# Redesigning an antibody against a bacterial four-helix bundle protein

The target, a bacterial four-helix bundle protein: MNSFRELTVWQQSMILVEEVYTITKQFPNDETFGLTSQMRRATVSIPSNIAEGYVRKNTKEYIHFLYIALGSLGELDTQIEIADRLKYFQTQKELTSRITEIRQMLYGLIQALKRKIQ

The starting antibody Fv, numbered sequentially along each chain: VH: EVQLVESGGGLVQPGGSLRLSCAASGFNLLGQAINWVRQAPGKGLEWVGEILVDRDDDTTHYAESVKGRFTISRDDSKNSLYLQMNSLKTEDTAVYYCARVGIVYDVKKKKFNHLAPWGQGTTVTVSS VL: DIVMTQTPLSLSVTPGQPASISCKSSQSLVFIDGYIFLNWVLQKPGQSPQRLIYEASKRVSGVPDRFSGSGSGTDFTLKISRVEAEDVGVYYCMQNYSPLTFGQGTKLEIK

In silico complex, binder last:
């Protein structure tokens, strides 16, 4: 039986969580309940919503949770840019690439699932 | 290595049946739409059908020219797909490919791969 | 079905000269945030099709930079800045917004 843990997009989102937690450890302590907390919440939401959508049997619900994951990815992408502009860290190409690829995988999965409900 | 390999082609008479296989390696089929595409001699590429590998409930779609005659199925234990072709016609003569257009992550190289692996193709000839 | 219309259907090019192939889709291939479900595929003689360009303009790793894709919406172009002998084959545009459909193919030959 298949599990959401076998989805490439879920696996890559889990790696993104690890990266964001590592990055945010170097943020100033006065961000603990600010940008650090917000970025960690946004990044955790991505694989969480992929998994939640996956386990719902209704395909429209699955698509809905994938759109929520896309929204959280956009939020995180913005927060990464904010942190970079504030000089809390220097954004690496690997991080930017992973965000782009996760977004693309979500687009592809959503589009394929839409064909299922037609 | 990320790979799709087709097999099972051959010569068959009109009205006959044939089952093609598509074996995937180096990536998981879950969440992927895998396509069967054919190319008649001297012609372009023609979509035949797709399977979306989705949780417990795969979804299939077919080109109108093959609907009711062709069936796509999956064997998770072998990471493989099948194209069952029944009531074959001479116009079904073609090289058959299985193809994926999604992104692959190569775990060994820690890199995304947009190559979109196509198999090498397997030839089906339908003639009297 | 999304119809893909490709022009020209045949090109004969002197080595070192540019080539340009046009592809038009019957509906927009643009998704959320400008993502584009348009691909260019090359089938060299005796080989399987291989993707060259994804998202209209992004080169697959290992594809020479003399290949460039452009366009959005329904109008797309593949350009080869300097054609080489190894570029011979049939070029297809392919959409993956719905079930796959292909242009008719453009056969590229060397004069």
């Amino acid at each position: 039986m298949n599990s959401f843990r076998e989805l490439t997009v879920w696996q890559q989102s889990m790696i993104l969580v690890e990266e964001v937690y590592t990055i945010t450890k170097q943020f100033p302590n006065d961000e603990t309940f600010g940008l650090t907390s917000q970025m960690r919440r946004a990044t955790v939401s991505i694989p969480s919503n992929i998994a939640e959508g996956y386990v719902r049997k209704n395909t429209k619900e699955y698509i809905h949770f994938l759109y929520i994951a896309l929204g959280s990815l956009g939020e995180l992408d913005t927060q990464i840019e904010i942190a970079d502009r504030l000089k809390y860290f220097q954004t690496q190409k690997e991080l930017t690439s992973r965000i782009t690829e996760i977004r693309q995988m979500l687009y592809g999965l959503i589009q394929a699932l839409k064909r299922k409900i037609q | 290595e990320v790979q799709l390999v087709e097999s099972g082609g051959g010569l068959v008479q009109p009205g006959g049946s044939l089952r093609l296989s598509c074996a995937a390696s180096g990536f998981n089929l879950l969440g992927q739409a895998i396509n069967w595409v054919r190319q008649a001699p001297g012609k372009g590429l023609e979509w035949v059908g797709e399977i979306l590998v989705d949780r417990d409930d795969d979804t299939t779609h077919y080109a109108e020219s093959v609907k009711g005659r062709f069936t796509i199925s999956r064997d998770d234990s072998k990471n493989s797909l099948y194209l069952q072709m029944n009531s074959l016609k001479t116009e079904d003569t073609a090289v058959y490919y299985c193809a994926r257009v999604g992104i692959v992550y190569d775990v060994k190289k820690k890199k995304f791969n947009h190559l979109a692996p196509w198999g090498q193709g397997t030839t089906v000839t339908v003639s009297s | 079905d999304i119809v893909m219309t490709q022009t020209p259907l045949s090109l004969s090019v002197t080595p070192g000269q540019p080539a340009s192939i046009s592809c038009k889709s019957s509906q927009s291939l643009v998704f959320i945030d400008g993502y584009i479900f348009l691909n260019w595929v090359l089938q060299k003689p005796g080989q399987s099709p291989q993707r060259l360009i994804y998202e209209a303009s992004k080169r697959v790793s290992g594809v020479p930079d003399r290949f460039s894709g452009s366009g959005s919406g329904t109008d797309f172009t593949l350009k080869i800045s300097r054609v080489e002998a190894e570029d011979v084959g049939v070029y297809y545009c392919m959409q993956n917004y719905s079930p796959l459909t292909f242009g008719q193919g453009t056969k590229l030959e060397i004069k």

All structures and binding outcomes here were predicted from modeled complexes, not measured.

## Design 1: heavy R55S

Heavy R55S made the antibody far less likely to bind, by the model. In CDR-H2, the arginine had rested against target Y54 and Y62 and hydrogen-bonded to target T59 and the backbone of R56. Serine was probably too short to do the same, though the variant could not be placed reliably. The parent was kept.

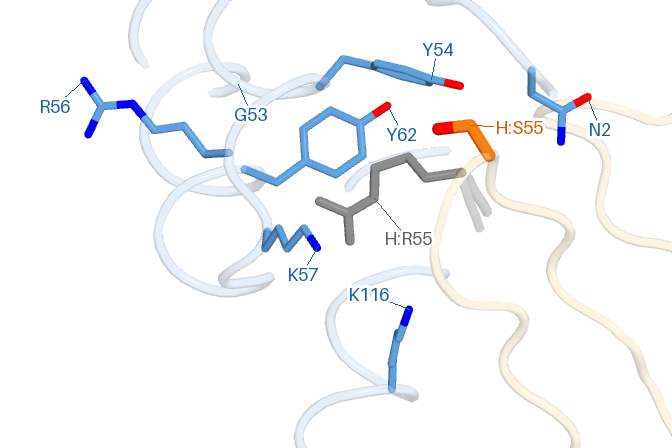
Heavy R55S overlaid on the parent's pose, with the old side chain gray, the new one orange, and target residues including Y54, R56 and Y62 blue. These views use one predicted model apiece and draw its polar contacts as dashes; a bond that most other predictions lack is treated as absent in the text.

## Design 2: light S98G

Light S98G was expected to give a stronger binder, and this design became the parent. Both serine and glycine only grazed target R115 from CDR-L3, while heavy I103 lost contact with target M105. The contacts did not explain the gain, although glycine may have let the loop settle more comfortably.

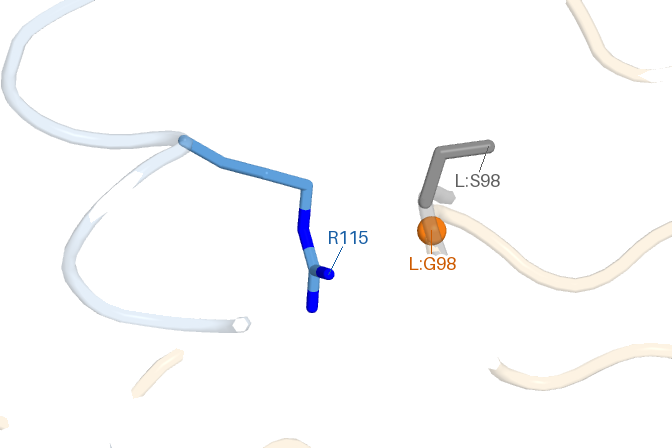
Light S98G beside target R115.

## Design 3: light P99F

With light P99F, the model rated binding more likely, and the replacement was carried forward. Proline and phenylalanine both leaned on target R115 from CDR-L3, but a flat aromatic ring may suit arginine's planar, charged tip better. The gain came despite lost packing between heavy H61 and target R115, and between heavy I103 and target E101.

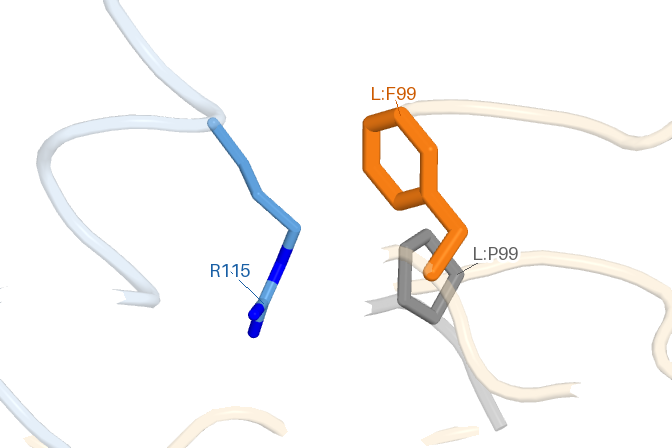
Light P99F with target R115.

## Design 4: heavy I103P

Heavy I103P produced an expected weaker binder and was dropped. The CDR-H3 isoleucine had sat against target Q104, whereas proline only skimmed target E101, Q104 and M105. Its compact ring probably offered too little reach toward this helix.

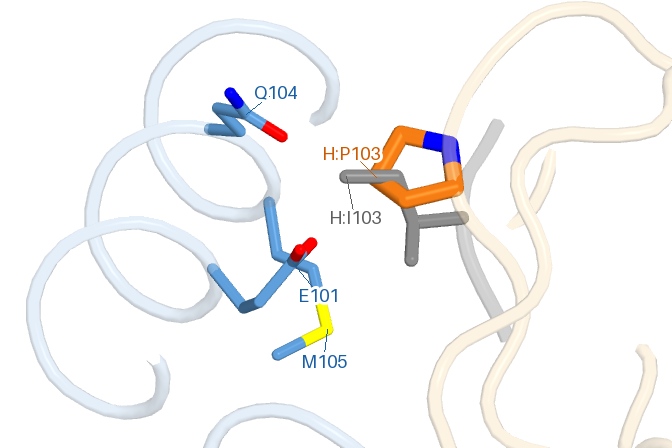
Heavy I103P with target E101, Q104 and M105.

## Design 5: heavy N28S

Heavy N28S left the predicted likelihood of binding about the same, so the parent stayed. Either side chain made only glancing contact with target E6, suggesting that little depended on this CDR-H1 position.

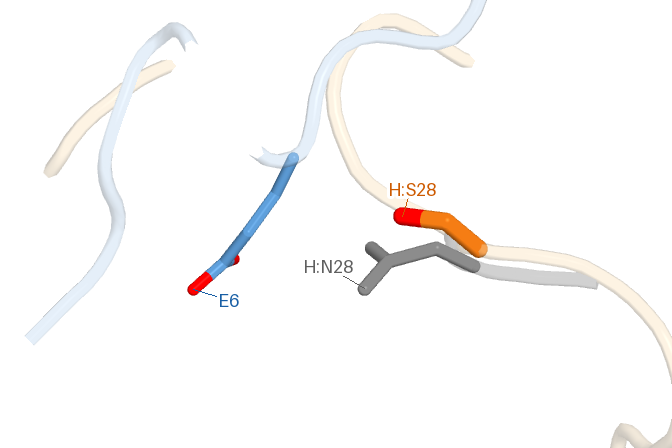
Heavy N28S near target E6.

## Design 6: heavy R55L

A far weaker binder was expected from heavy R55L, which was discarded. Leucine still met target Y54, but lost the contact with target Y62 and the hydrogen bonds to target N2, R56 and T59. Together with the serine result, this suggested that the site needed arginine's long reach and polar tip.

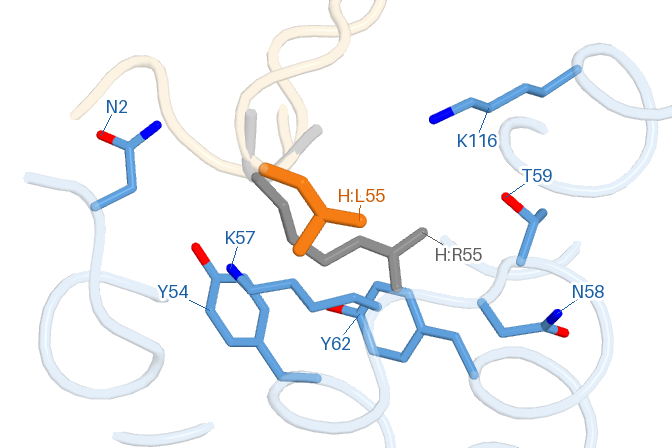
Heavy R55L among target N2, Y54, T59 and Y62.

## Design 7: light F37L

Light F37L was less likely to bind, by the model, and was not kept. In CDR-L1, phenylalanine had pressed against target Y107 and Q111, while leucine merely brushed the latter. Heavy R55 also lost its backbone hydrogen bond to target N2. The broad ring apparently covered this surface better than a smaller, branched side chain.

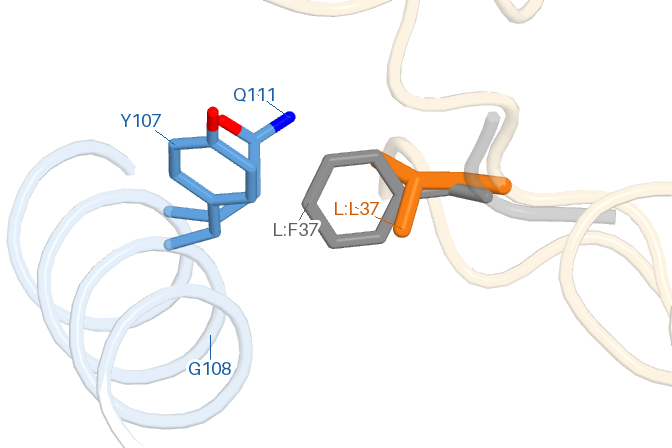
Light F37L with target Y107, G108 and Q111.

## Design 8: heavy G31Y

Heavy G31Y was expected to weaken binding, leaving the parent in place. The CDR-H1 glycine had scarcely reached target L7 and L109, and tyrosine packed against both, plus target Y54 and Y62. However, heavy R55 lost its hydrogen bonds to target R56 and T59, and heavy L30 lost contact with target N2. The ring may have disturbed its neighbors at a cost that the added contacts could not repay.

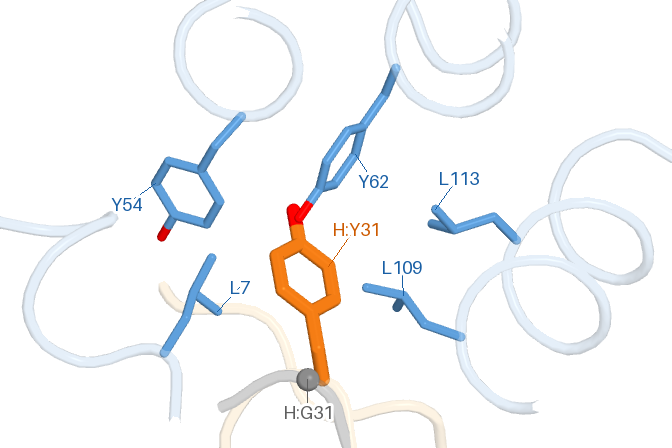
Heavy G31Y among target L7, Y54, Y62 and L109.

## Design 9: heavy L30Y/I103Q and light F37H

Combining heavy L30Y/I103Q with light F37H made binding far less likely in the model, and none was retained. In CDR-H1, tyrosine gained a hydrogen bond to target N2 but gave up leucine's packing against target L7 and Y54. Glutamine hydrogen-bonded to target E101 and Q104, while histidine lost phenylalanine's hold on target Y107 and Q111. New polar bonds seemingly failed to offset lost packing, though no single replacement could be blamed.

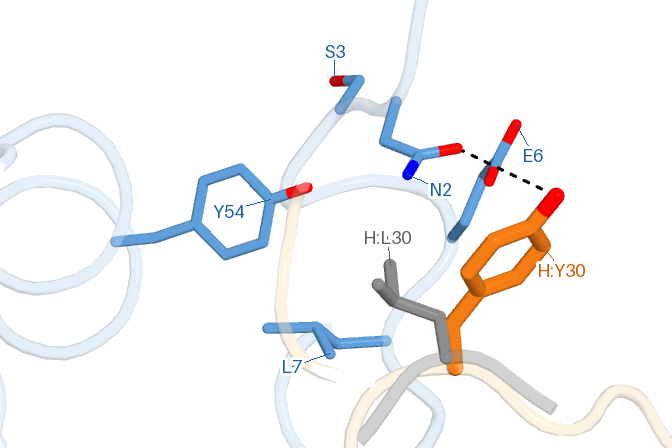
Heavy L30Y with target N2, E6, L7 and Y54.

## Design 10: heavy D56S

Heavy D56S was expected to bind about as well as the parent and was not adopted. The CDR-H2 aspartate had lightly touched target M1 and N2, and serine just reached the latter. The negative charge appeared dispensable here.

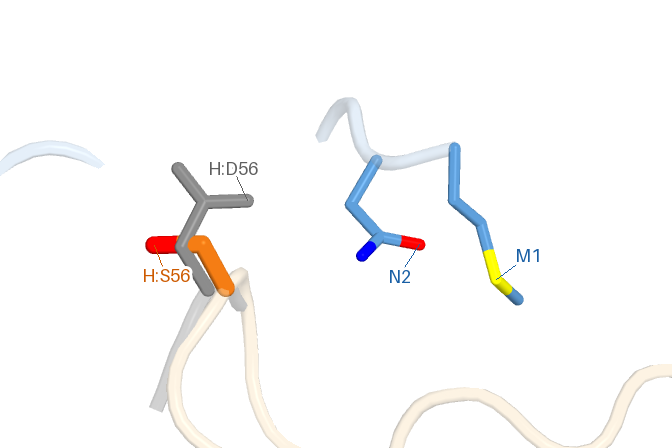
Heavy D56S near target M1 and N2.

## Design 11: heavy D56H

By the model, heavy D56H was about as likely to bind as the parent, which was retained. Histidine settled against target M1, but hydrogen bonds were lost from heavy D57 to target K116 and from heavy H114 to target E101, while heavy N28 gained one to target E6. These changes may have balanced out.

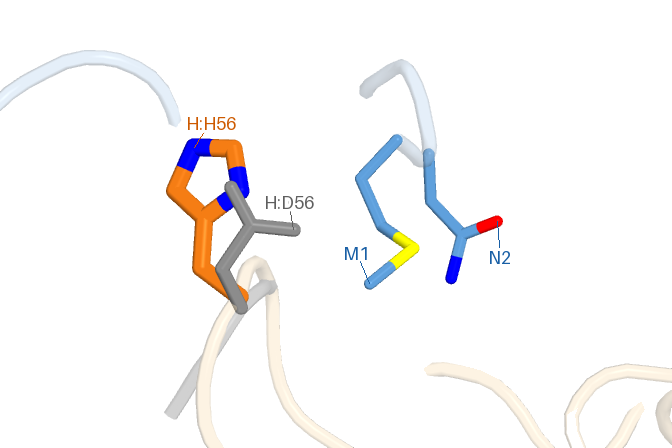
Heavy D56H beside target M1 and N2.

## Design 12: heavy F112L and light F37L/F99P

Heavy F112L with light F37L/F99P was expected to be a much weaker binder and was set aside. In CDR-H3, heavy L112 kept target E101 and M105 but lost Q12. Light L37 held target Q111 without Y107, and the restored light P99 hardly met target R115. Removing three aromatic rings probably thinned the packing. Both light positions had favored phenylalanine individually, but the heavy replacement's share was unknown.

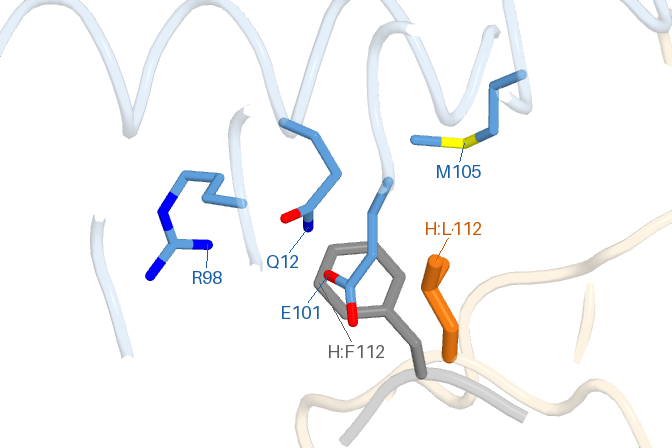
Heavy F112L with target Q12, E101 and M105.

## Design 13: heavy Q32L/V101P and light N96D

Heavy Q32L/V101P with light N96D was more likely to bind, by the model, and became the parent. Heavy L32 in CDR-H1 gained faint contact with target M105, heavy position 101 in CDR-H3 had no stable target contact either way, and light position 96 in CDR-L3 still only grazed target R115. These contacts explained little. Proline may have stiffened its loop, or aspartate attracted the arginine, but neither effect was isolated.

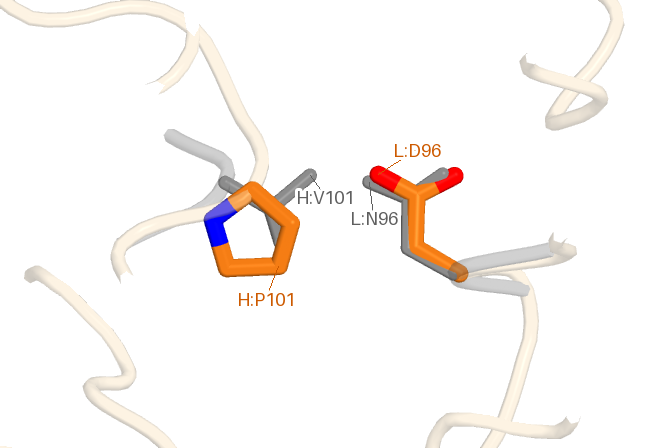
Light N96D and heavy V101P, with no target residue close enough to show.

## Design 14: heavy G31I/L52Y/T59D

The model judged heavy G31I/L52Y/T59D far less likely to bind, so the parent stood. Heavy G31 had lain at the fringe of target L7 and L109. In CDR-H2, heavy L52 had nestled against target A112 and L113, and heavy T59 had hydrogen-bonded to target K116. The two bulkier residues may have crowded the interface, but without a dependable structure the cause remained uncertain.

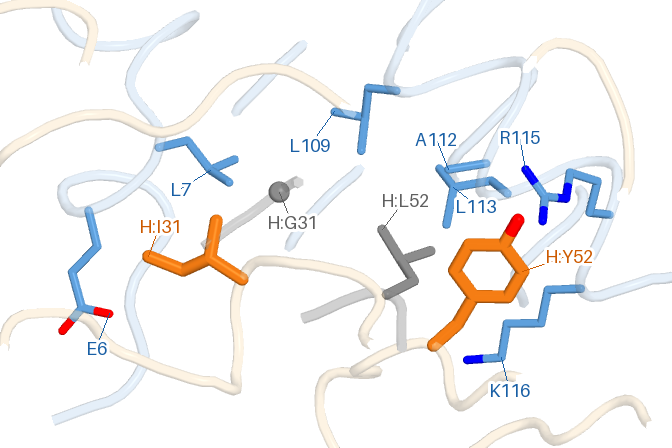
Heavy G31I/L52Y with target L7, L109, A112 and L113.

## What the predictions favored

Design 13 was the best overall and was expected to be a far stronger binder than the starting antibody. It carried heavy Q32L/V101P and light N96D/S98G/P99F.

Its sequence: VH: EVQLVESGGGLVQPGGSLRLSCAASGFNLLGLAINWVRQAPGKGLEWVGEILVDRDDDTTHYAESVKGRFTISRDDSKNSLYLQMNSLKTEDTAVYYCARPGIVYDVKKKKFNHLAPWGQGTTVTVSS VL: DIVMTQTPLSLSVTPGQPASISCKSSQSLVFIDGYIFLNWVLQKPGQSPQRLIYEASKRVSGVPDRFSGSGSGTDFTLKISRVEAEDVGVYYCMQDYGFLTFGQGTKLEIK

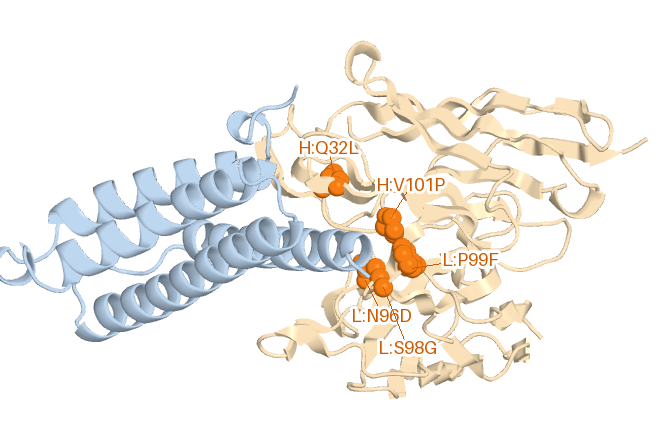
The final complex, with the target pale blue, the binder pale orange and the changed side chains as orange spheres.

The predictions most clearly favored arginine at heavy 55, spanning target Y54 and Y62 while making hydrogen bonds nearby. They also preferred phenylalanine at light 37 against target Y107 and Q111, glycine and phenylalanine at light 98 and 99 beside target R115, and isoleucine over proline at heavy 103 against target Q104.

Other features of the final model were never tested alone. Heavy L30, L52 and F112 supplied hydrophobic packing, light F31, I32 and Y35 gathered around target Y107, and acidic heavy E50 and D54 formed salt bridges with target R115 and K116, respectively.

Heavy 28 and 56 tolerated the replacements tried. The predictions argued against shortening heavy R55, giving up the phenyl ring at light 37, or adding bulk at heavy 31, even when that bulk brought new contacts.